Scientist: The target is a YdhG-like domain-containing protein from Cellulomonas: MARGDAPASTVEEYLDALPAADAAALRRVRDEILALVPGGDQRISYQVPCVTYRDRPLVSLSRARDHLSLHLQSPPLARALAGTVTDVRWSGATAHFTADAPPSRATLEQVVRGRIAEVDARLDARSAGRG

The starting nanobody, numbered sequentially along its chain, is: QWQLVESGGGLVQAGGSLRLSCTASGFTISSYVMGWYRQTAGNEREWVAFILFPGFTLYADSVKGRFTISRDNAKNTVYLQMNSLKPEDTAVYYCAAQDASRLSVRPEEMQYWGQGTPVTVSS

In silico complex, binder last:
């Protein structure tokens, strides 16, 4: 677990405080996700790394004592993927994995595609009575 | 070379149903994100429904519970079942496709469009 009591202010500070294998795995997953996300960025949100798309949260990553987590922030997407995606362990809207068994690229592509579609749909929705 | 052809539009009374079809030629829809958009006069095209992969469909709030998107890969066709139609559903409906390797589903990012099928819902 991370040393010290102060929360990390950057994604790299968060990752640098983790055990080496966990940090490397999360950094790899973060890099793969950022490569998939058009105009994607990252920040700390609620004390964990958060990948953003169009300035909205897309997914988050965290480390717990005995596992790593990819937080989809979408229960419907997680339910849809849980039927066919088995390289992670599903808990609600969260995919759990370990440093030696990270999600496959195919899994990350499906997560990112679903989340991008949800963000696009929400931001491009029109209010009743507009133009 | 490629083509998306919509059919099934027409005039229907409020409360009625229509089933739109969109058949692709020149490419196989199984490797594409497929969706429906609609456009009313004087407005931009608005998203209606997407089918991204098995078990994951998205709907605009205005049609949720009334419209169902589905696909039949063997017939290379995507459908929009429209139930409980309202006059506000009057629009030209467009089928659209995007290669699954591209991730944004915004209308300006869609690669292929049909010519549209008009739907009029009378009160």

Colleague: All structures and binding effects here are computed, not measured.

Scientist: Does V105Y+R106H leave the nanobody binding better or worse than our reference, the starting design?

Colleague: Worse, by prediction. In the binder's CDR3, Val105 touches target Ala117 and hydrogen-bonds through its backbone to Asp120, while binder Arg106 rests against target Arg54 and Asp120. The variant cannot be placed reliably, and neither substitution can be blamed alone.

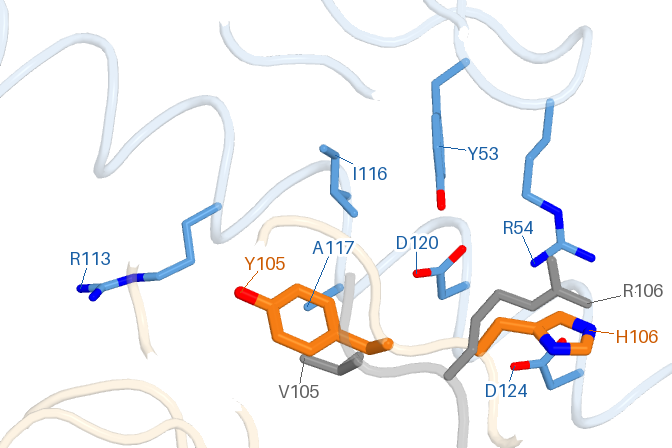
V105Y+R106H near target Arg54, Ala117 and Asp120, with old side chains gray, new ones orange and target residues blue. Dashes in these pictures mark polar contacts in a single prediction; a bond that most other predictions lack is treated as absent in the text.

Scientist: How does A100L+L103Q change binding?

Colleague: It erodes predicted binding. In CDR3, Ala100's backbone hydrogen-bonds to target Arg113, and binder Leu103 nestles against target Leu36, Arg113 and Ile116. No dependable complex emerges afterward. Polar glutamine may suit that largely greasy patch poorly, or the new leucine may crowd the loop.

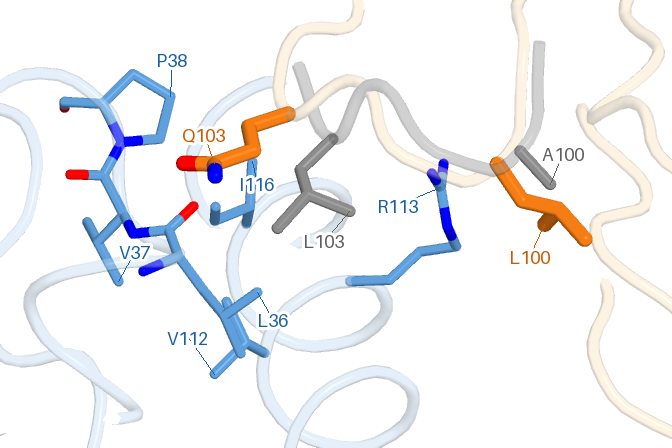
A100L+L103Q overlaid on the earlier pose, near target Leu36, Arg113 and Ile116.

Scientist: Will V105F let the binder engage more strongly?

Colleague: Yes, more strongly in the model, so it becomes the reference. Phenylalanine keeps valine's contacts and adds packing against target Arg113, Ile116 and Asp120, probably covering that helix more fully. Binder Phe50 and Pro107 now meet target Ala121 and Asp124 respectively, though binder Ser104 loses its hydrogen bond to Asp120.

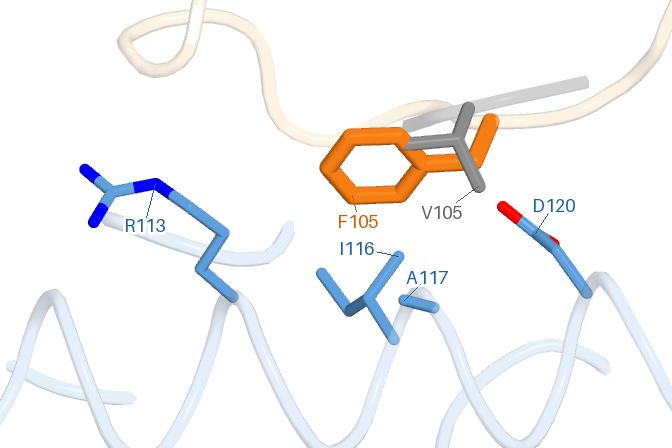
V105F beside target Arg113, Ile116, Ala117 and Asp120.

Scientist: Would you keep or drop R106E?

Colleague: Drop it; predicted binding suffers badly. Binder Arg106 sits near the like-charged target Arg54, but also touches target Asp120. The variant's placement is uncertain, though glutamate might repel that aspartate, outweighing any attraction to Arg54.

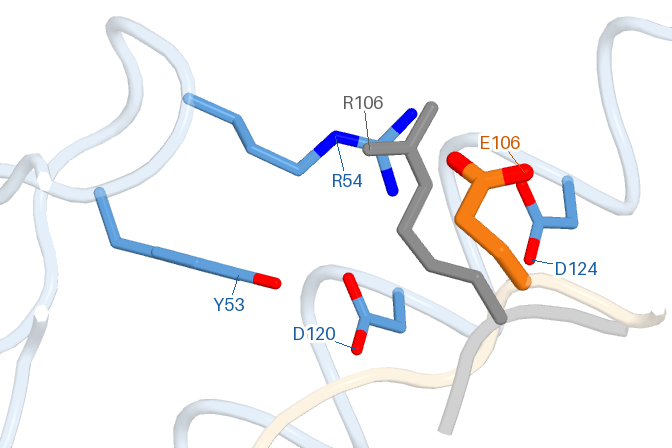
R106E overlaid on the earlier pose, near target Arg54 and Asp120.

Scientist: Would F56A help or hurt the interaction?

Colleague: It is expected to hurt greatly. Phe56, in CDR2, spans target Pro76, Leu77 and Ala80 on one side and Gly114 and Glu118 on the other. The alanine design finds no convincing fit, presumably because a methyl group cannot fill that space.

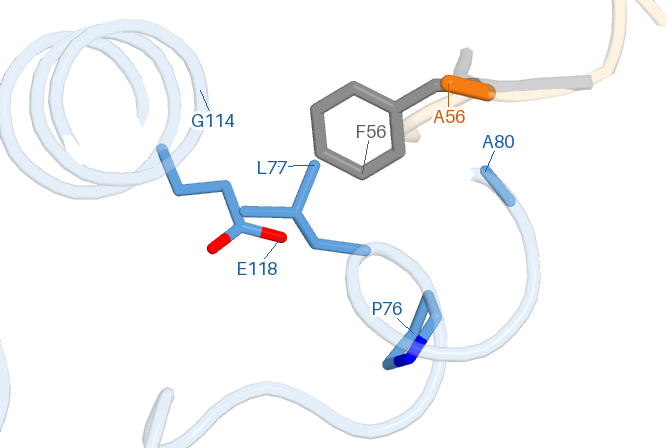
F56A near target Pro76, Leu77, Ala80 and Glu118.

Scientist: Does F53L+L58R impair binding?

Colleague: Yes, modelled binding is severely impaired. In CDR2, Phe53 covers the target's hydrophobic Leu77, Ala80 and Leu81, while binder Leu58 lies by target Glu118. Losing the ring or introducing a long, charged side chain could disrupt packing, but the variant has no trustworthy structure to consult.

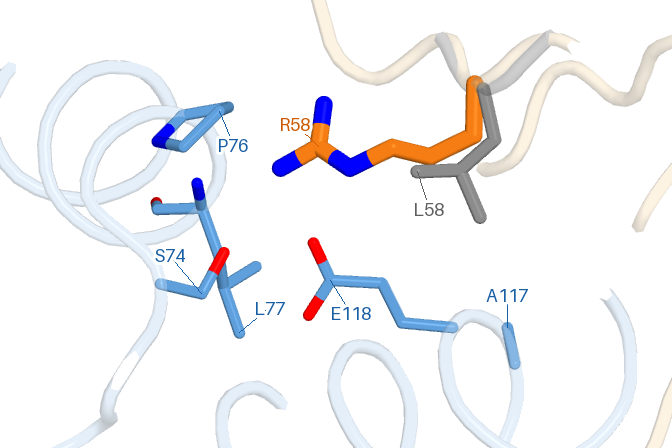
L58R overlaid on the earlier pose, near target Ala117 and Glu118.

Scientist: Is binding better or worse than the reference with F56Y+F105S?

Colleague: Far worse, as computed, with no clear binding mode. Serine removes the binder ring lying across target Ile116 and Ala117, whereas tyrosine keeps the ring by target Pro76 and Leu77 and adds a hydroxyl. I suspect the serine, but this pair cannot establish that.

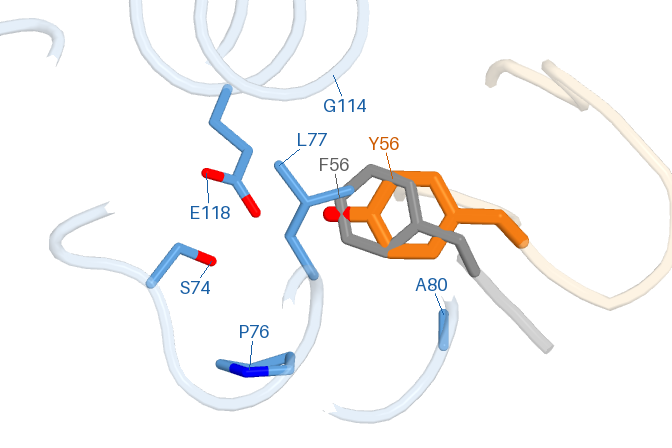
F56Y near target Pro76, Leu77 and Glu118.

Scientist: Briefly, what does L52E+F53Y do to binding?

Colleague: It sharply erodes it in the prediction, leaving the complex ill-defined. In CDR2, Leu52 contacts target Arg113 and Ala117, and binder Phe53 faces the hydrophobic patch around target Leu77. Burying either a carboxylate or a hydroxyl there could cost favorable interactions with water.

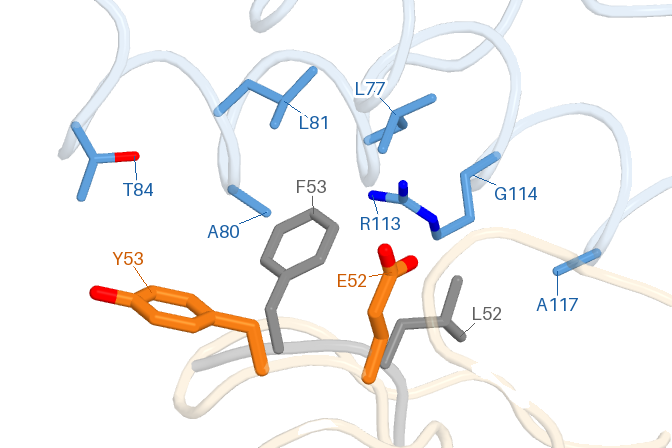
L52E+F53Y overlaid on the earlier pose, near target Leu77, Leu81, Arg113 and Ala117.

Scientist: Will S104E make the binder hold on more strongly?

Colleague: No, much less strongly, the model suggests. Ser104, in CDR3, only grazes target Ile116 and Asp120, so lost packing explains little. A longer, acidic side chain might crowd the loop or repel Asp120, although the variant's position is unresolved.

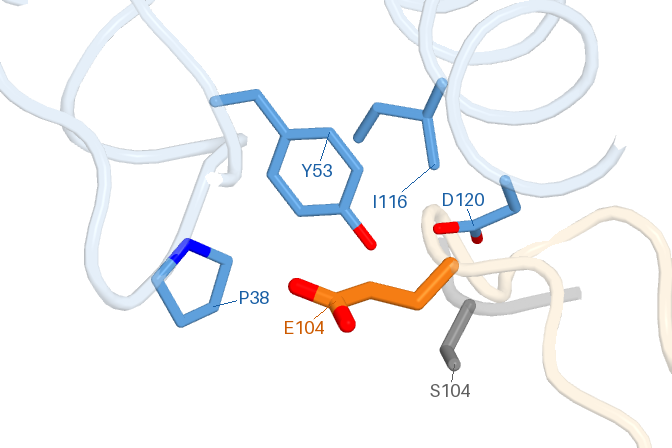
S104E overlaid on the earlier pose, near target Ile116 and Asp120.

Scientist: Is F56I one to keep or drop?

Colleague: Drop it; computed binding suffers heavily, and no reliable arrangement appears. Isoleucine is hydrophobic too, but its branched shape probably cannot reproduce a flat ring's reach between target Pro76 and Glu118.

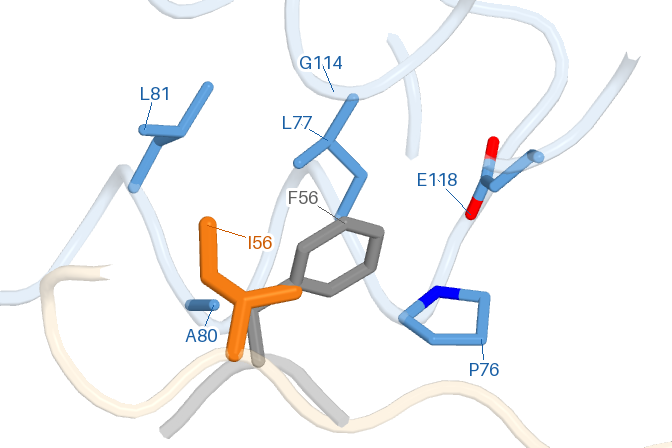
F56I near target Pro76, Leu77, Ala80 and Glu118.

Scientist: Would F105T help or hurt?

Colleague: Hurt, and by a lot, according to the prediction. Binder Phe105 lies along the target helix from Arg113 to Asp120. With threonine the binder has no settled placement, plausibly because a small polar residue leaves that surface uncovered.

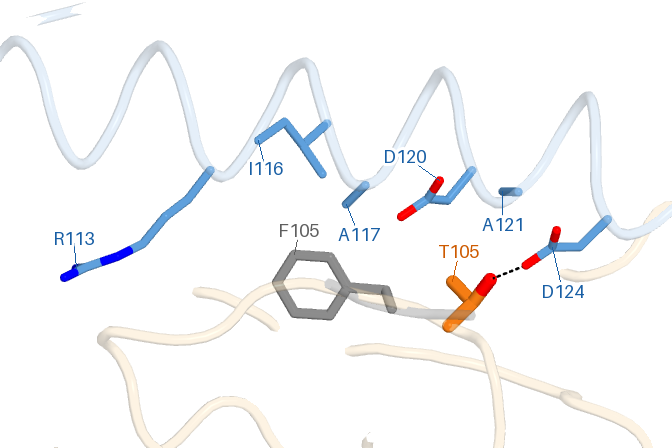
F105T beside target Arg113, Ile116, Ala117 and Asp120.

Scientist: Does F56Y+L103Y impair binding?

Colleague: No, it greatly improves predicted binding, and both join V105F in the reference. Binder Tyr56 stays against target Pro76, Leu77 and Ala80, trading packing at Gly114 and Glu118 for a hydrogen bond to Glu118. Where binder Leu103 touches target Leu36 and Arg113, Tyr103 also reaches Pro38, Val112 and Ile116 and hydrogen-bonds to Arg113. Binder Leu52 and Phe105 lose contact with that arginine. Both sites seem to suit a ring with a polar tip, but this design cannot divide the credit.

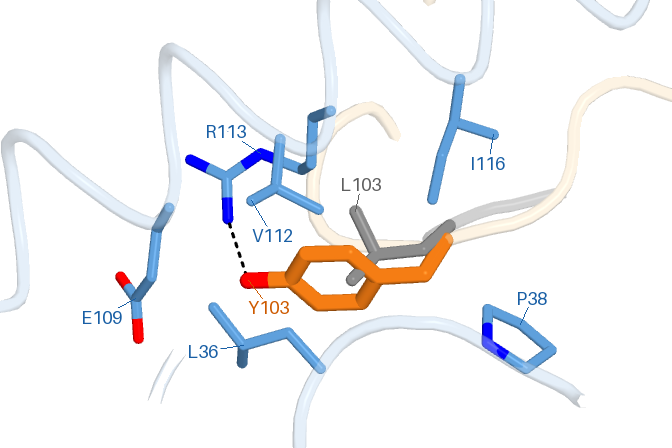
L103Y among target Leu36, Pro38, Val112, Arg113 and Ile116.

Scientist: Does L58H+S104H leave binding better or worse?

Colleague: Much worse in the model, which cannot position the variant with confidence. Binder Leu58 leans on target Glu118, while binder Ser104 skims target Tyr53, Ile116 and Asp120. A rigid, polar histidine could fit poorly at either site.

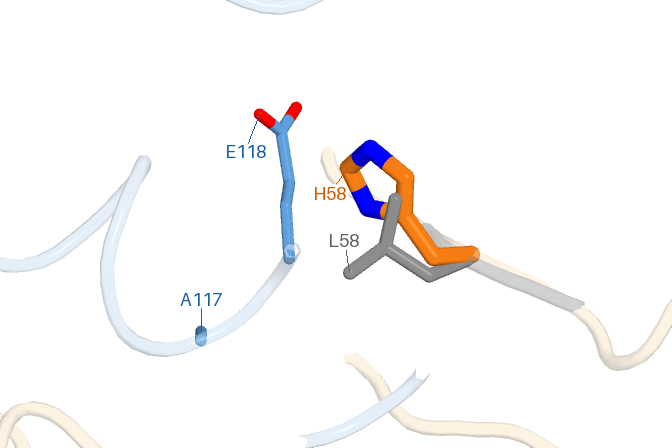
L58H overlaid on the earlier pose, near target Ala117 and Glu118.

Scientist: How does R102S affect binding?

Colleague: It boosts predicted binding and enters the reference. At this CDR3 position, arginine and serine both merely brush target Arg113, so the contacts do not explain the gain.

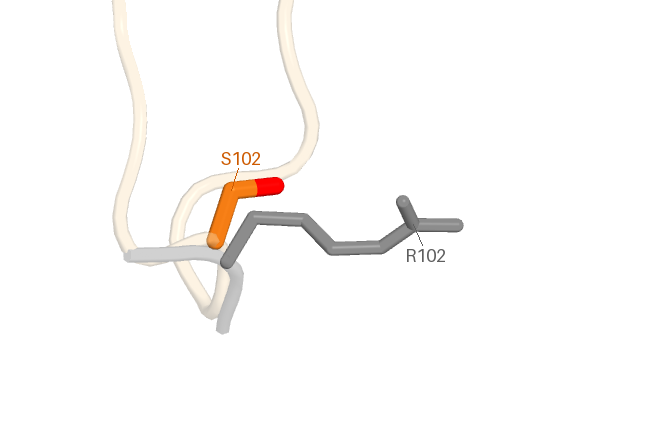
R102S, with no target residue close enough to be drawn.

Scientist: Will Y56V let the binder engage more strongly?

Colleague: No, far less strongly, as modelled. Binder Tyr56 lies against target Pro76, Leu77 and Ala80 and hydrogen-bonds to Glu118 and, in this reference, Leu77's backbone. Valine retains only a glancing contact with Ala80, again suggesting that the site needs a ring.

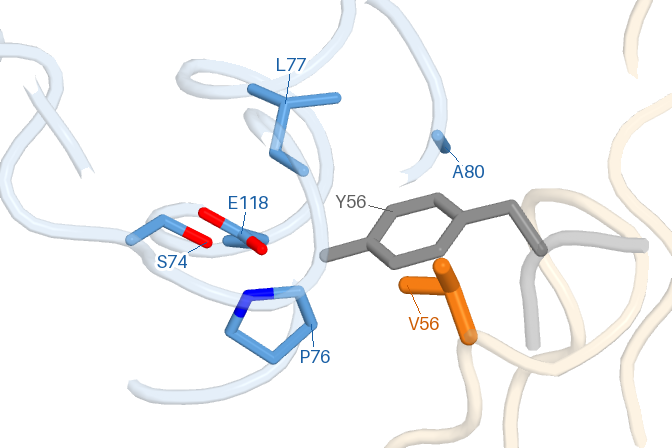
Y56V near target Pro76, Leu77, Ala80 and Glu118.

Scientist: Would you keep or drop Y103L?

Colleague: Drop it; expected binding suffers greatly. Leucine still touches target Leu36 and Arg113, but loses Pro38, Val112, Ile116 and the hydrogen bond to Arg113. A backbone hydrogen bond between binder framework Trp47 and target Asp124 also disappears. This reversal isolates Tyr103 as important in its own right.

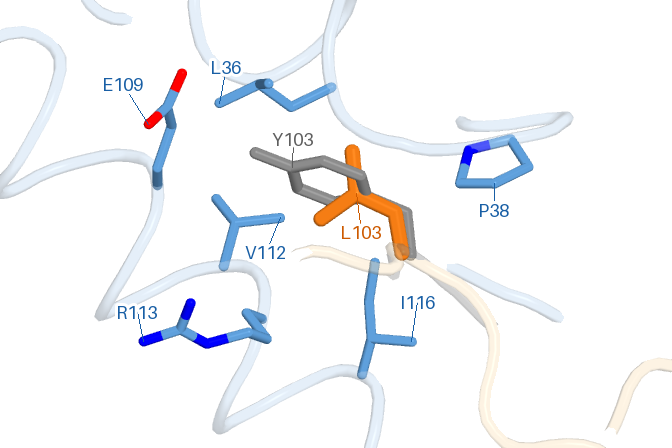
Y103L among target Leu36, Pro38, Val112, Arg113 and Ile116.

Scientist: Would P107K help or hurt the interaction?

Colleague: It is predicted to help, and the reference takes it on. In CDR3, lysine preserves proline's contact with target Asp124 and adds a backbone hydrogen bond to it. Binder Arg106 gains a backbone hydrogen bond to target Asp120, and binder Phe53 regains target Leu81, though binder Glu108 approaches the like-charged Asp124. The benefit may come from freeing the backbone, since proline is rigid and lacks an amide hydrogen.

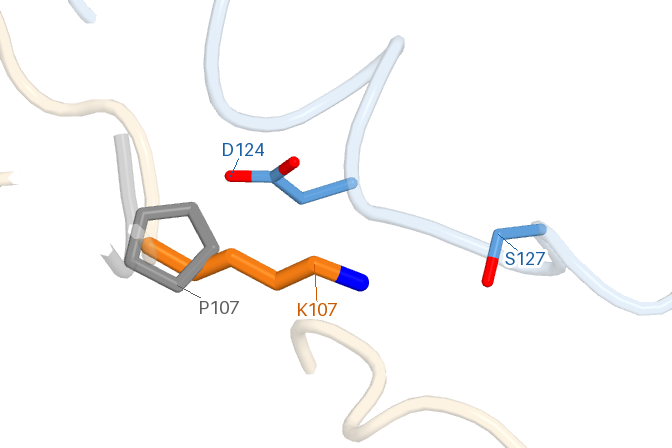
P107K near target Asp124 and Ser127.

Scientist: Does L52F impair binding?

Colleague: No; computed binding is about the same, so the reference stands. Either residue touches target Ala117. Binder Tyr59 gains a backbone hydrogen bond to target Arg122, but binder Lys64 nears that same positive charge. Binder Phe53 loses target Leu77 and Leu81, and binder Tyr56 its bond to Leu77. The changes appear to cancel.

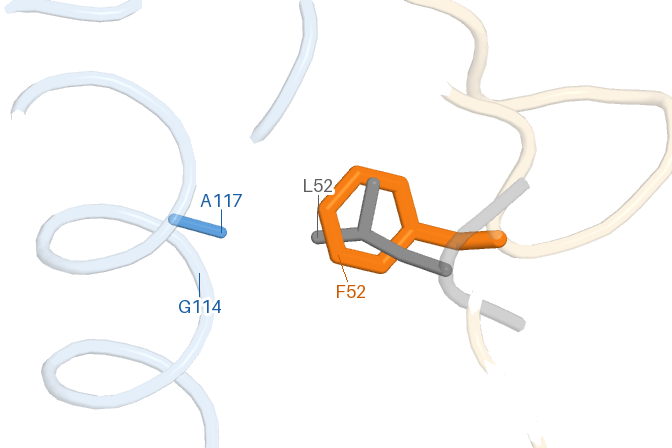
L52F near target Gly114 and Ala117.

Scientist: Which design is best overall?

Colleague: F56Y+R102S+L103Y+V105F+P107K, predicted to bind far better than the start, with a confidently modelled interface: QWQLVESGGGLVQAGGSLRLSCTASGFTISSYVMGWYRQTAGNEREWVAFILFPGYTLYADSVKGRFTISRDNAKNTVYLQMNSLKPEDTAVYYCAAQDASSYSFRKEEMQYWGQGTPVTVSS

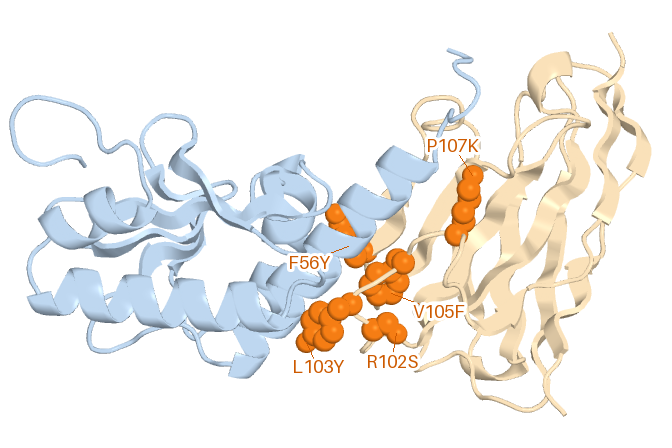
The final complex, with the target pale blue, the binder pale orange and side chains that differ from the start as orange spheres.

Scientist: What does this target want from a binder?

Colleague: The predictions favor aromatic side chains against its helices. Binder Tyr56 suits the site between target Leu77 and Glu118, binder Tyr103 the patch around target Leu36 and Arg113, and binder Phe105 the surface of target Ile116 and Ala117. In the binder they also favor serine at 102 and lysine at 107, whose backbone bonds to target Asp124.

They argue against non-aromatic residues at 56, 103 and 105, and glutamate at 104 or 106, near target Asp120. Keeping Leu52, Phe53 and Leu58 looks prudent, although the evidence comes from paired substitutions, and position 52 also tolerates phenylalanine.